# An antibody Fv against a Klenkia STAS domain

The target was a STAS domain-containing protein from Klenkia, possibly a single domain of a longer chain. The binder, an antibody Fv, faced a site made of helices and neighboring loops.

Target sequence: MDDDDLPDLDAITSGSITVDGSTLVLAGDVDFALVNAWERSAQAVGDVERIDAERVTFMGSAGITLVIKIARAAEPRTVELVHPSRPALRPLQAMGVDKLLRVTP

Starting Fv: VH: EVKLVESGGGLVKLGGSLKLSCAASGFTFSLYIMSWVRQTPEKRLELVAAILGGDLYSYYPDTVKGLFTISRDNAKNTLYLQMSRLKSEDTALYYCTRLSDNPNKEQVMDYWGQGTSVTVSS VL: DIVLTQSTSSLSASLGDRVTITCRASQDIDDDLSWYQQRPDGTVKLLIYYASNLNSGVPSRFSGSGSGTDYSLTITNLEQEDIATYFCQQSNGGSGTTFGGGTKLEIK

Predicted starting complex, target first:
């Protein structure tokens, strides 16, 4: 099936969001289901200094929104986006969200 | 069937204001990044604004920043563009577009409306 | 901003011909290049994404190629409905997206 027409709201995510000290580690498909589940777990995001996106395979609208929330919560400090994969970086750049971050290859 | 229908274009005086609408159907509107793209009389295409599905963040190129406001009403499946202090260079055909949220189609505009024409006159 | 240059603004060809439309980026865009067809009535459709992938429902006589800074759209066996203006687009290199200037295709 060609999935380019509509996203599947009930899709089972294969991604993860984990906290390692002050680093938020994103991996796999960062879609609505993953982000919603993570936000419902009531984990704190205000002390994040870095987002590690090396293993991200997809960054959807929900993932972009999460990154923006983290960046804004940290102001005036700038959150570092470390080792972003191409699928993570492109959507952020397309929306200008990379300007809210410090990107480190 | 994905469908995007723009409205609200017309003739407006220099310095005036105009609000465009785009009615969306055939998809879960709130999950998609939506954008406005305009085509100038010289036929150049320019991104004008984009907005996330949650209405939390909007992107504007410097040319319209502070002058145009993109917004959405997810309950009504409608995208808007509020334009103010209009200049002659804002004369264009304005398209409503949907950005793909498909992992295999990164950030492409997979559906476009028919466009609504804006003419700014002195 | 990344500038996309379509060096040919207008092109004439005959039915059945093969034509190639080019798009050059001001920097490497790593295949993040899409092609759009704008018909004379203003209707715009996505043809090619990620440089070479054919969008669903697009005839196989359309193909995309290229890498780095140099990309092409090829149309074989030109048909009357191919009268249109063709635009390239990229989203790889910074804030927002940019488009090429367009190539208008006319059938003799």
């Amino acid at each position: 099936m060609d999935d380019d027409d509509l996203p599947d709201l009930d899709a089972i995510t294969s991604g993860s969001i984990t906290v390692d000290g002050s680093t938020l580690v994103l991996a796999g498909d960062v879609d609505f289901a993953l982000v919603n589940a993570w936000e419902r777990s009531a984990q704190a995001v205000g002390d994040v200094e870095r987002i590690d996106a090396e293993r991200v395979t997809f960054m959807g609208s929900a993932g972009i929104t999460l990154v923006i929330k983290i960046a804004r919560a940290a102001e005036p400090r700038t959150v570092e986006l470390v080792h972003p994969s191409r699928p993570a970086l492109r959507p952020l750049q397309a929306m200008g969200v990379d300007k809210l971050l410090r990107v480190t290859p | 069937e994905v469908k995007l229908v723009e409205s609200g274009g017309g003739l407006v005086k220099l310095g005036g204001s105009l609000k465009l609408s785009c009615a969306a159907s055939g998809f879960t509107f709130s999950l998609y990044i939506m954008s406005w793209v305009r085509q100038t009389p010289e036929k150049r295409l320019e991104l004008v604004a984009a907005i996330l599905g949650g209405d939390l963040y909007s992107y504007y190129p410097d040319t319209v920043k502070g002058l145009f406001t993109i917004s959405r009403d997810n309950a009504k499946n409608t995208l808007y563009l509020q334009m103010s202090r209009l200049k002659s260079e804002d004369t264009a055909l304005y398209y409503c577009t949907r950005l793909s949220d498909n992992p295999n189609k990164e950030q492409v505009m997979d559906y476009w409306g028919q466009g609504t024409s804006v003419t700014v006159s002195s | 901003d990344i500038v996309l240059t379509q060096s040919t603004s207008s092109l004439s060809a005959s039915l059945g011909d093969r034509v190639t439309i080019t798009c050059r980026a001001s920097q490497d865009i790593d295949d993040d290049l899409s092609w759009y067809q704008q018909r004379p009535d203003g209707t715009v459709k996505l043809l090619i994404y990620y440089a070479s992938n054919l969008n669903s429902g697009v005839p196989s006589r359309f193909s995309g190629s290229g890498s780095g800074t140099d990309y092409s759209l090829t149309i074989t066996n030109l048909e009357q409905e191919d009268i249109a203006t063709y635009f390239c687009q990229q989203s790889n290199g910074g804030s927002g997206t940019t488009f090429g200037g367009g190539t208008k295709l006319e059938i003799k």

The site included a nonpolar patch (I64, I68, M95 and V97), a loop leading from F58 to S61, the basic residues R86 and R90, and an acidic stretch from D3 to D5. Below, binder residues are marked VH or VL, and all others belong to the target. Numbering is sequential along each chain and follows no antibody scheme.

Every structure and every judgment about binding came from prediction, with nothing measured. At each step, a script made a mutation in the current lead, the best design up to that point.

## CDR-H2 and the rim of the site

Step 1 was VH Y57G. The tyrosine lay against I68, M95 and V97 and hydrogen-bonded to the M95 backbone. Predicted affinity fell sharply. The variant could not be placed reliably on the target, probably because glycine left the nonpolar patch without its aromatic cover.

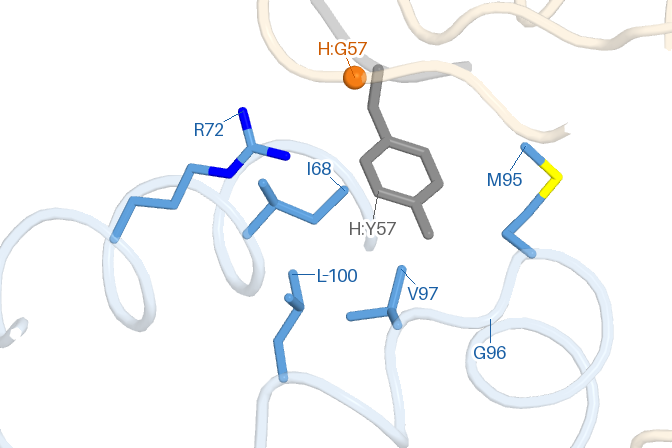
VH Y57G near I68, M95 and V97, with the old side chain in gray, the new residue in orange and target residues in blue. Dashes in these pictures mark polar contacts in a single prediction; the text follows the consensus of the predictions, so the two can differ.

Step 2, VH Y32F, removed the hydroxyl from a CDR-H1 tyrosine that had no lasting contact with the target. The prediction hardly moved. Phenylalanine found no partner either, and a hydrogen bond from VH D101 to the S61 backbone disappeared at no apparent cost.

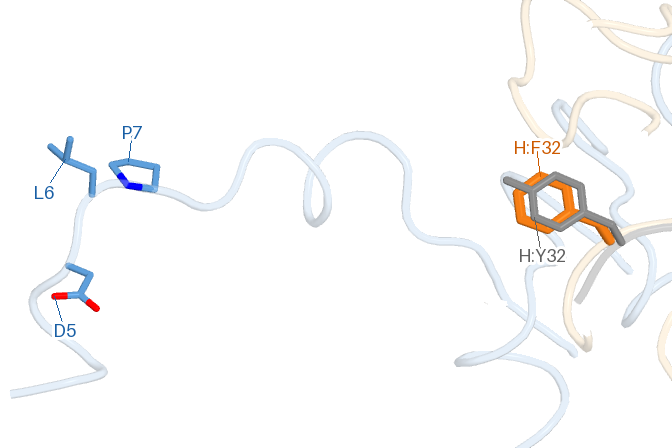
VH Y32F with target D5, L6 and P7.

In step 3, VH D101N neutralized a CDR-H3 aspartate that touched F58 and hydrogen-bonded to the S61 backbone. The variant came out level with the current lead in the prediction. Asparagine only grazed D4 and F58, which suggested that the aspartate's charge and hydrogen bond had brought little net benefit.

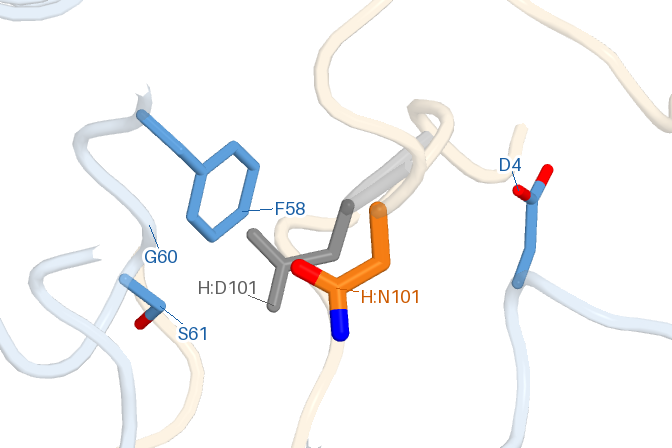
VH D101N with target D4, F58, G60 and S61.

Step 4, VL D31E, lengthened a CDR-L1 residue that just brushed R86. Predicted affinity stayed about the same. Glutamate held no steady contact, and although a few interactions shifted elsewhere, the position appeared peripheral.

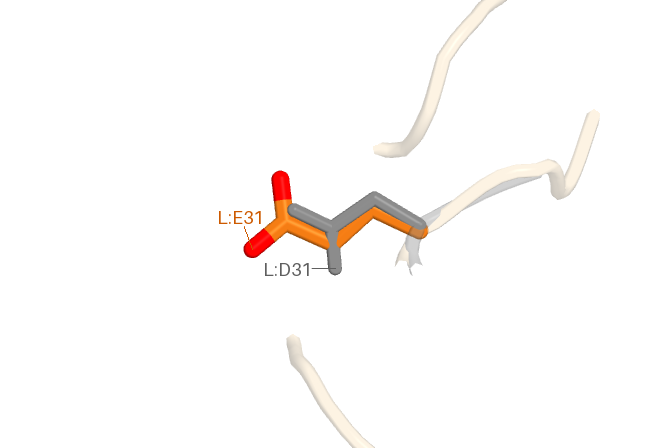
VL D31E, with the old binder laid onto the new pose and no target residue near enough to draw.

## Around target M95 and Q93

Step 5 introduced VH I33K where isoleucine rested against S61 and M95. The calculation strongly disfavored it. No dependable complex emerged, plausibly because a charged amine would have to give up its water to sit beside the nonpolar methionine.

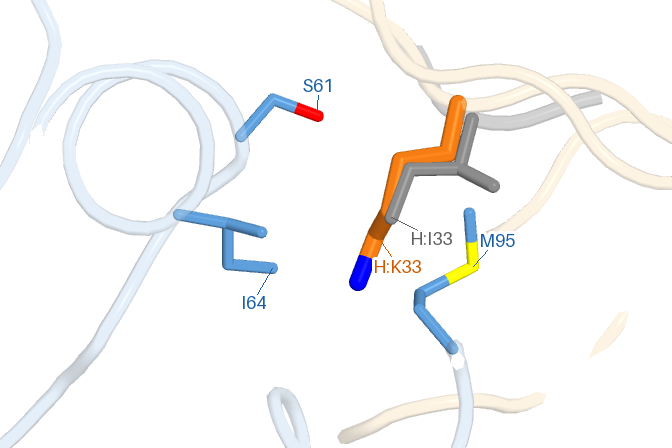
VH I33K with target S61, I64 and M95.

Step 6, VH Y57E, put an acid in place of the tyrosine covering I68, M95 and V97. It was predicted to weaken binding greatly. As with glycine, the model found no convincing placement. The two results together suggested that this position needed a broad, largely nonpolar surface, which neither replacement offered.

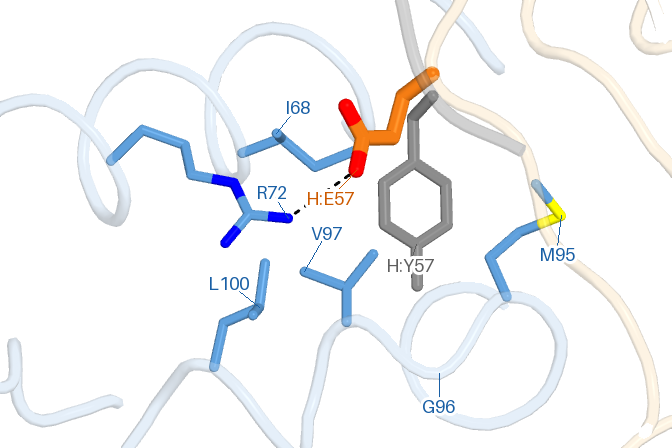
VH Y57E with target I68, M95, V97 and L100.

In step 7, VL G94I added a branched side chain to a CDR-L3 glycine in faint contact with Q93. The variant came out far behind in the prediction. Its position on the target was uncertain, so no contacts could explain the drop. Isoleucine may have crowded the interface or prevented a backbone turn open to glycine.

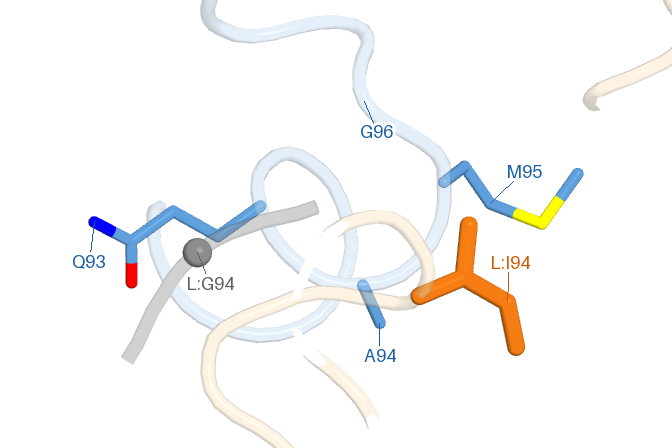
VL G94I laid onto the earlier design's pose, beside target Q93, A94, M95 and G96.

## The R90 side

Step 8 was VL D32K, a charge reversal at an aspartate that lay against R90 and formed a salt bridge with it. The mutation was computed to be unfavorable. Lysine stayed next to R90, so repulsion probably replaced attraction. Hydrogen bonds from VL D30 to R86 and from VL S95 to K99 were also lost. The starting Fv remained the current lead.

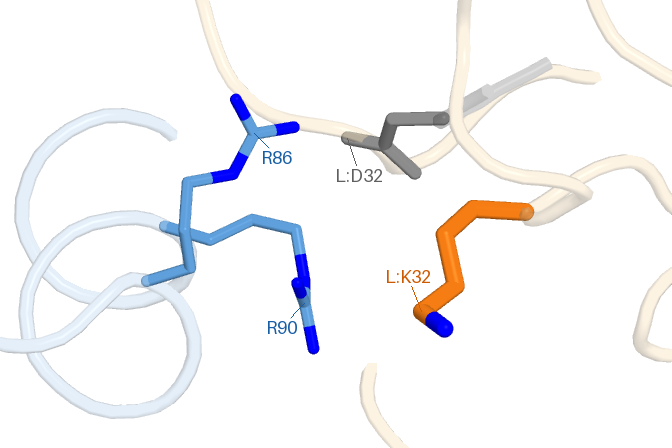
VL D32K with target R86 and R90.

Step 9, VH E106S, replaced another salt-bridge partner of R90, this one in CDR-H3. Predicted affinity rose, and the variant became the current lead. Serine made no steady contact itself, while VH Y57 gained contact with L100 and a hydrogen bond to the G96 backbone, and backbone bonds to S61 and R86 were lost. These contacts did not clearly explain the gain. Perhaps the glutamate had cost more in crowding or lost hydration than its salt bridge repaid.

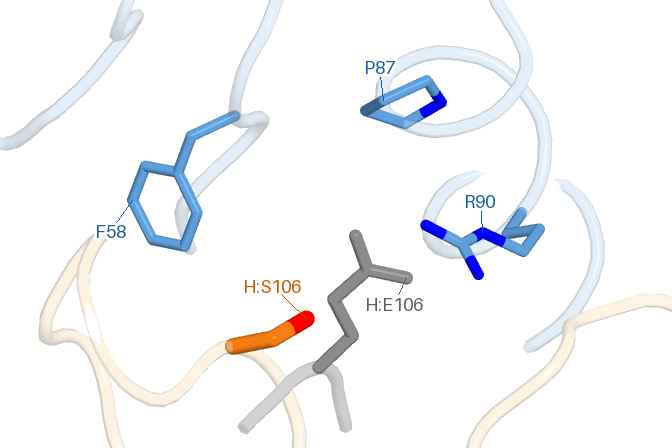
VH E106S with target F58, P87 and R90.

## The VH loops across the site

In step 10, VH D101E added one methylene to an aspartate that, in the current lead, hydrogen-bonded to the backbone and side chain of S61. The mutation was predicted to strengthen binding greatly and was carried forward. Glutamate kept the backbone bond and settled against G60 and S61. Elsewhere, VH G53 regained its bond to S61, VH S106 met F58, and VH K105 paired with D3. The extra reach probably let the carboxylate fit more snugly where the target's loop entered a helix, a setting that often suits a negative charge.

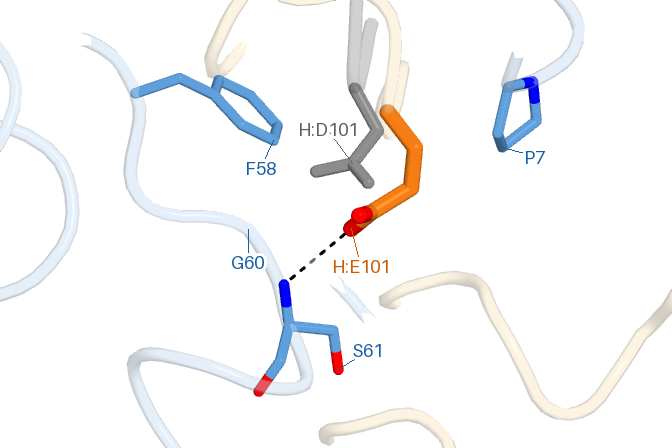
VH D101E with target P7, F58, G60 and S61.

Step 11, VH Q107M, exchanged a glutamine lying on P91 and A94 for a nonpolar residue of similar length. The calculation favored it, and it joined the current lead. Methionine kept both contacts and also reached M95, likely matching this nonpolar surface better than an amide had. At the acidic stretch, VH Y32 gained hydrogen bonds to D5 and VH V2 met D3, while VH K105 and VL S56 let go of D3.

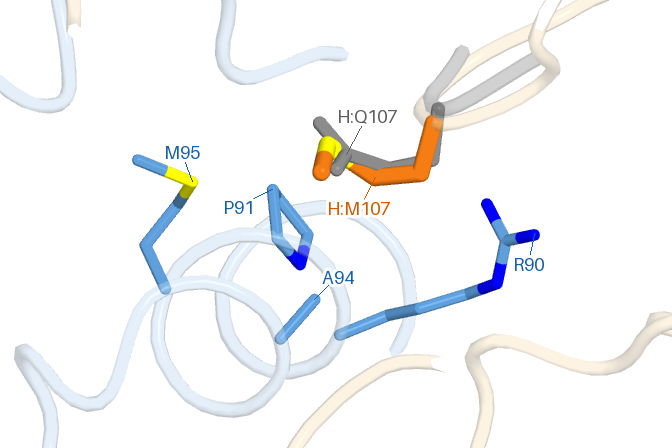
VH Q107M with target P91, A94 and M95.

Step 12 made VH L56I at a CDR-H2 residue that bonded to R72 through its backbone. Predicted affinity was essentially unchanged, and the mutation was not kept. Isoleucine preserved that bond and added contact with T65 and I68, so extra contact alone did not guarantee a gain.

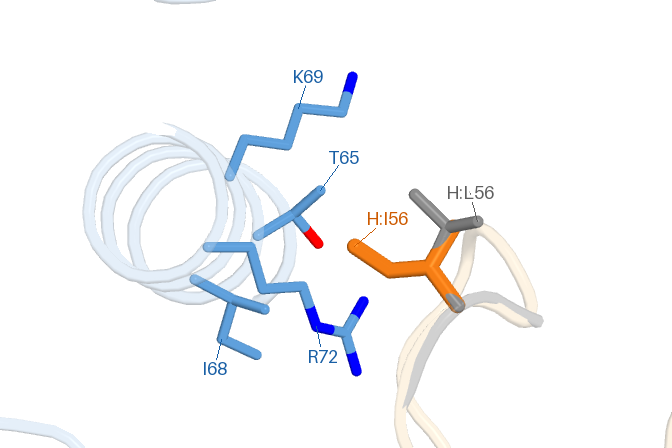
VH L56I with target T65, I68, K69 and R72.

In step 13, VH E101Y replaced the glutamate that fitted against G60 and S61, bonded to the S61 backbone and used its own backbone to bond with D5. The change was computed to be highly unfavorable. Tyrosine lay against P7 and F58 instead, and VH V2, VH Y32 and VH R98 lost interactions with D3 or D5. The ring was probably too bulky for a spot that aspartate and asparagine had been too short to fill.

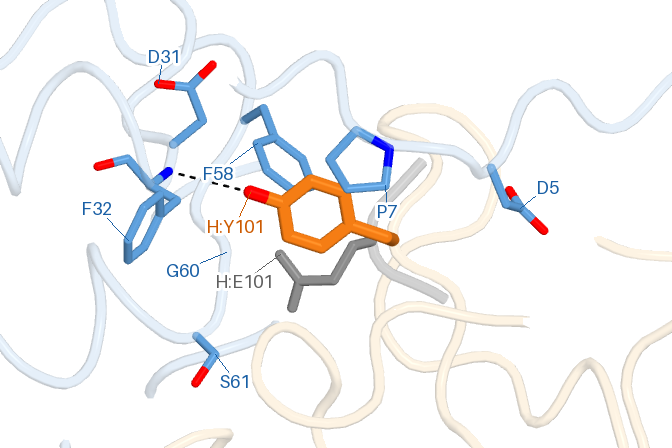
VH E101Y with target D5, P7, F58, G60 and S61.

Step 14, VH M107W, enlarged the residue touching P91, A94 and M95. Predicted affinity fell. Tryptophan reached the same residues, but VH I33 lost contact with M95, VH L52 lost T65, and the VH Y57 hydrogen bond moved from the M95 backbone to that of G96. The rigid ring seemed to disturb neighbors that flexible methionine had accommodated.

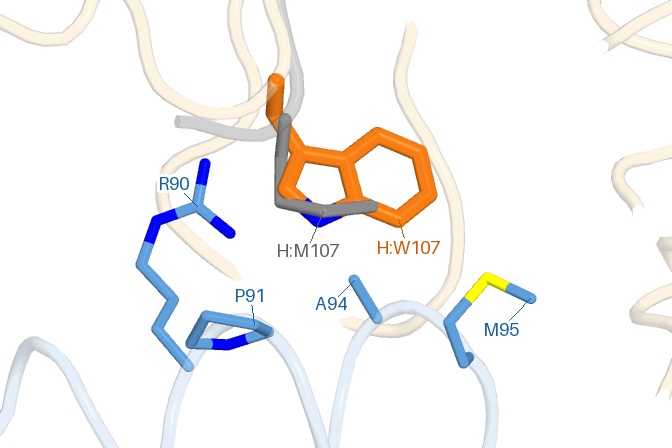
VH M107W with target R90, P91, A94 and M95.

## The VL loops and the middle of CDR-H3

Step 15 was VL S56A, at a CDR-L2 serine with no persistent target contact in the current lead. The calculation showed no real preference, and serine stayed. Alanine was equally unengaged, so the hydroxyl appeared dispensable.

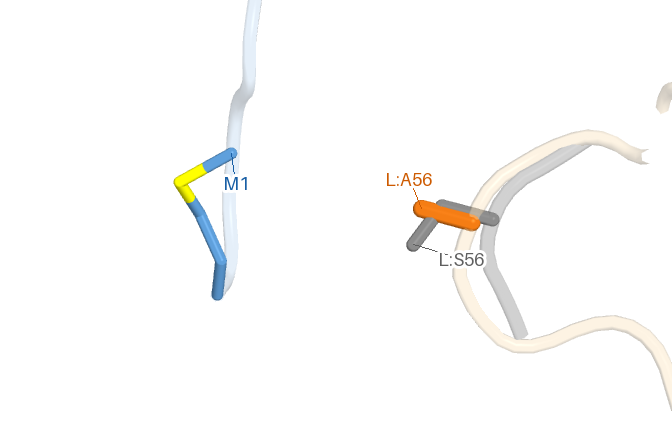
VL S56A with target M1.

In step 16, VH P103L replaced a proline resting on F58. The variant finished far behind the current lead in the prediction. Leucine made no stable contact, and the Fv shifted on the target, losing interactions with D3 and the VH G53 bond to S61. Proline had probably shaped CDR-H3 as well as meeting the aromatic ring.

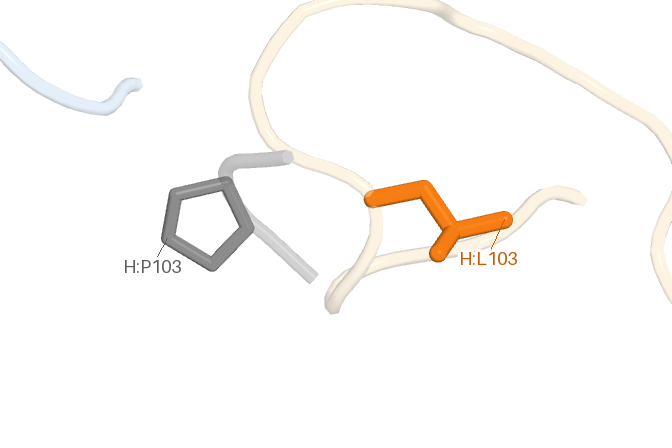
VH P103L, with the old binder laid onto the new pose and no target residue within drawing distance.

Step 17, VL G93N, gave a side chain to a CDR-L3 glycine that skimmed target Q93. Predicted affinity held steady, leaving the current lead in place. Asparagine touched Q93 just as lightly, suggesting that it had room there but little to engage.

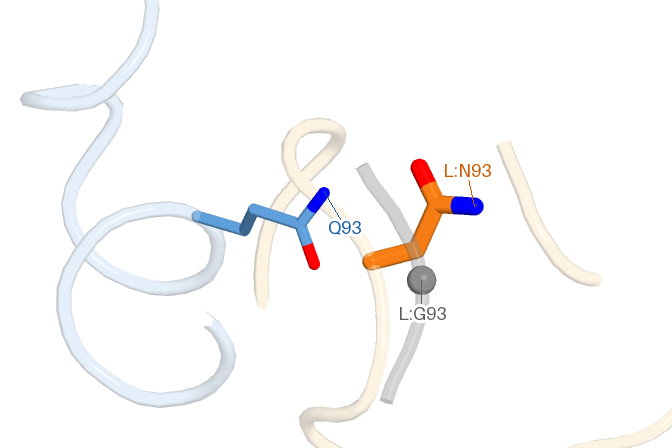
VL G93N with target Q93.

Step 18 introduced VH S106D where serine touched F58 and bonded to R90 through its backbone. The mutation was disfavored by the calculation. Aspartate formed a salt bridge with R90 but left F58, and VH V2, VH R98 and VH S100 lost interactions with D3 or D5. Both acids tried here had paired with R90 and both trailed serine, which suggested that a small neutral residue suited the loop better.

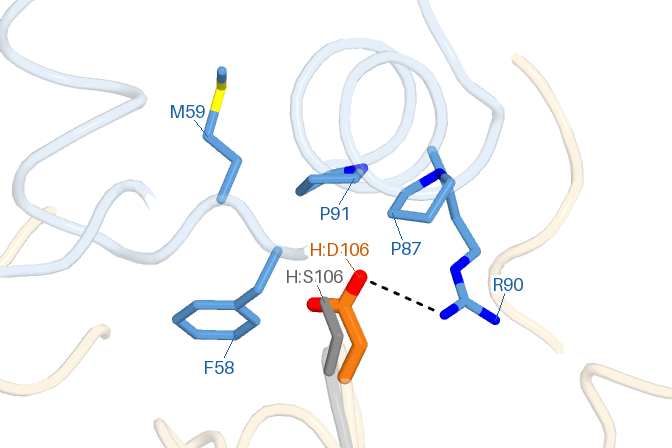
VH S106D with target F58, P87, R90 and P91.

## The whole interface

The best design was the one from step 11, carrying VH E106S, VH D101E and VH Q107M. Its predicted affinity was far above that of the starting Fv, and its interface was modelled with confidence.

Final Fv: VH: EVKLVESGGGLVKLGGSLKLSCAASGFTFSLYIMSWVRQTPEKRLELVAAILGGDLYSYYPDTVKGLFTISRDNAKNTLYLQMSRLKSEDTALYYCTRLSENPNKSMVMDYWGQGTSVTVSS VL: DIVLTQSTSSLSASLGDRVTITCRASQDIDDDLSWYQQRPDGTVKLLIYYASNLNSGVPSRFSGSGSGTDYSLTITNLEQEDIATYFCQQSNGGSGTTFGGGTKLEIK

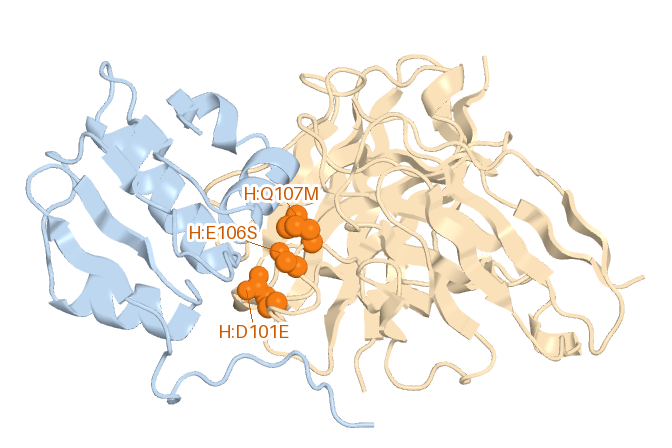
The final complex, with the target in pale blue, the binder in pale orange and the side chains that differ from the start as orange spheres.

The predictions favored nonpolar cover around target M95: tyrosine at VH 57, isoleucine at VH 33 and a flexible methionine at VH 107. At the F58 to S61 stretch, they favored the reach of glutamate at VH 101 and proline at VH 103. Beside R90, they preferred aspartate to lysine at VL 32, but small, neutral serine to either acid at VH 106.

They disfavored stripping the ring from VH 57, placing charges against the nonpolar patch, putting large aromatics at VH 101 or VH 107, and swapping VL G94 or VH P103 for a branched nonpolar residue. Conservative mutations at the rim made little difference. Overall, the calculation preferred side chains that fitted without unsettling their neighbors, even at the price of a salt bridge.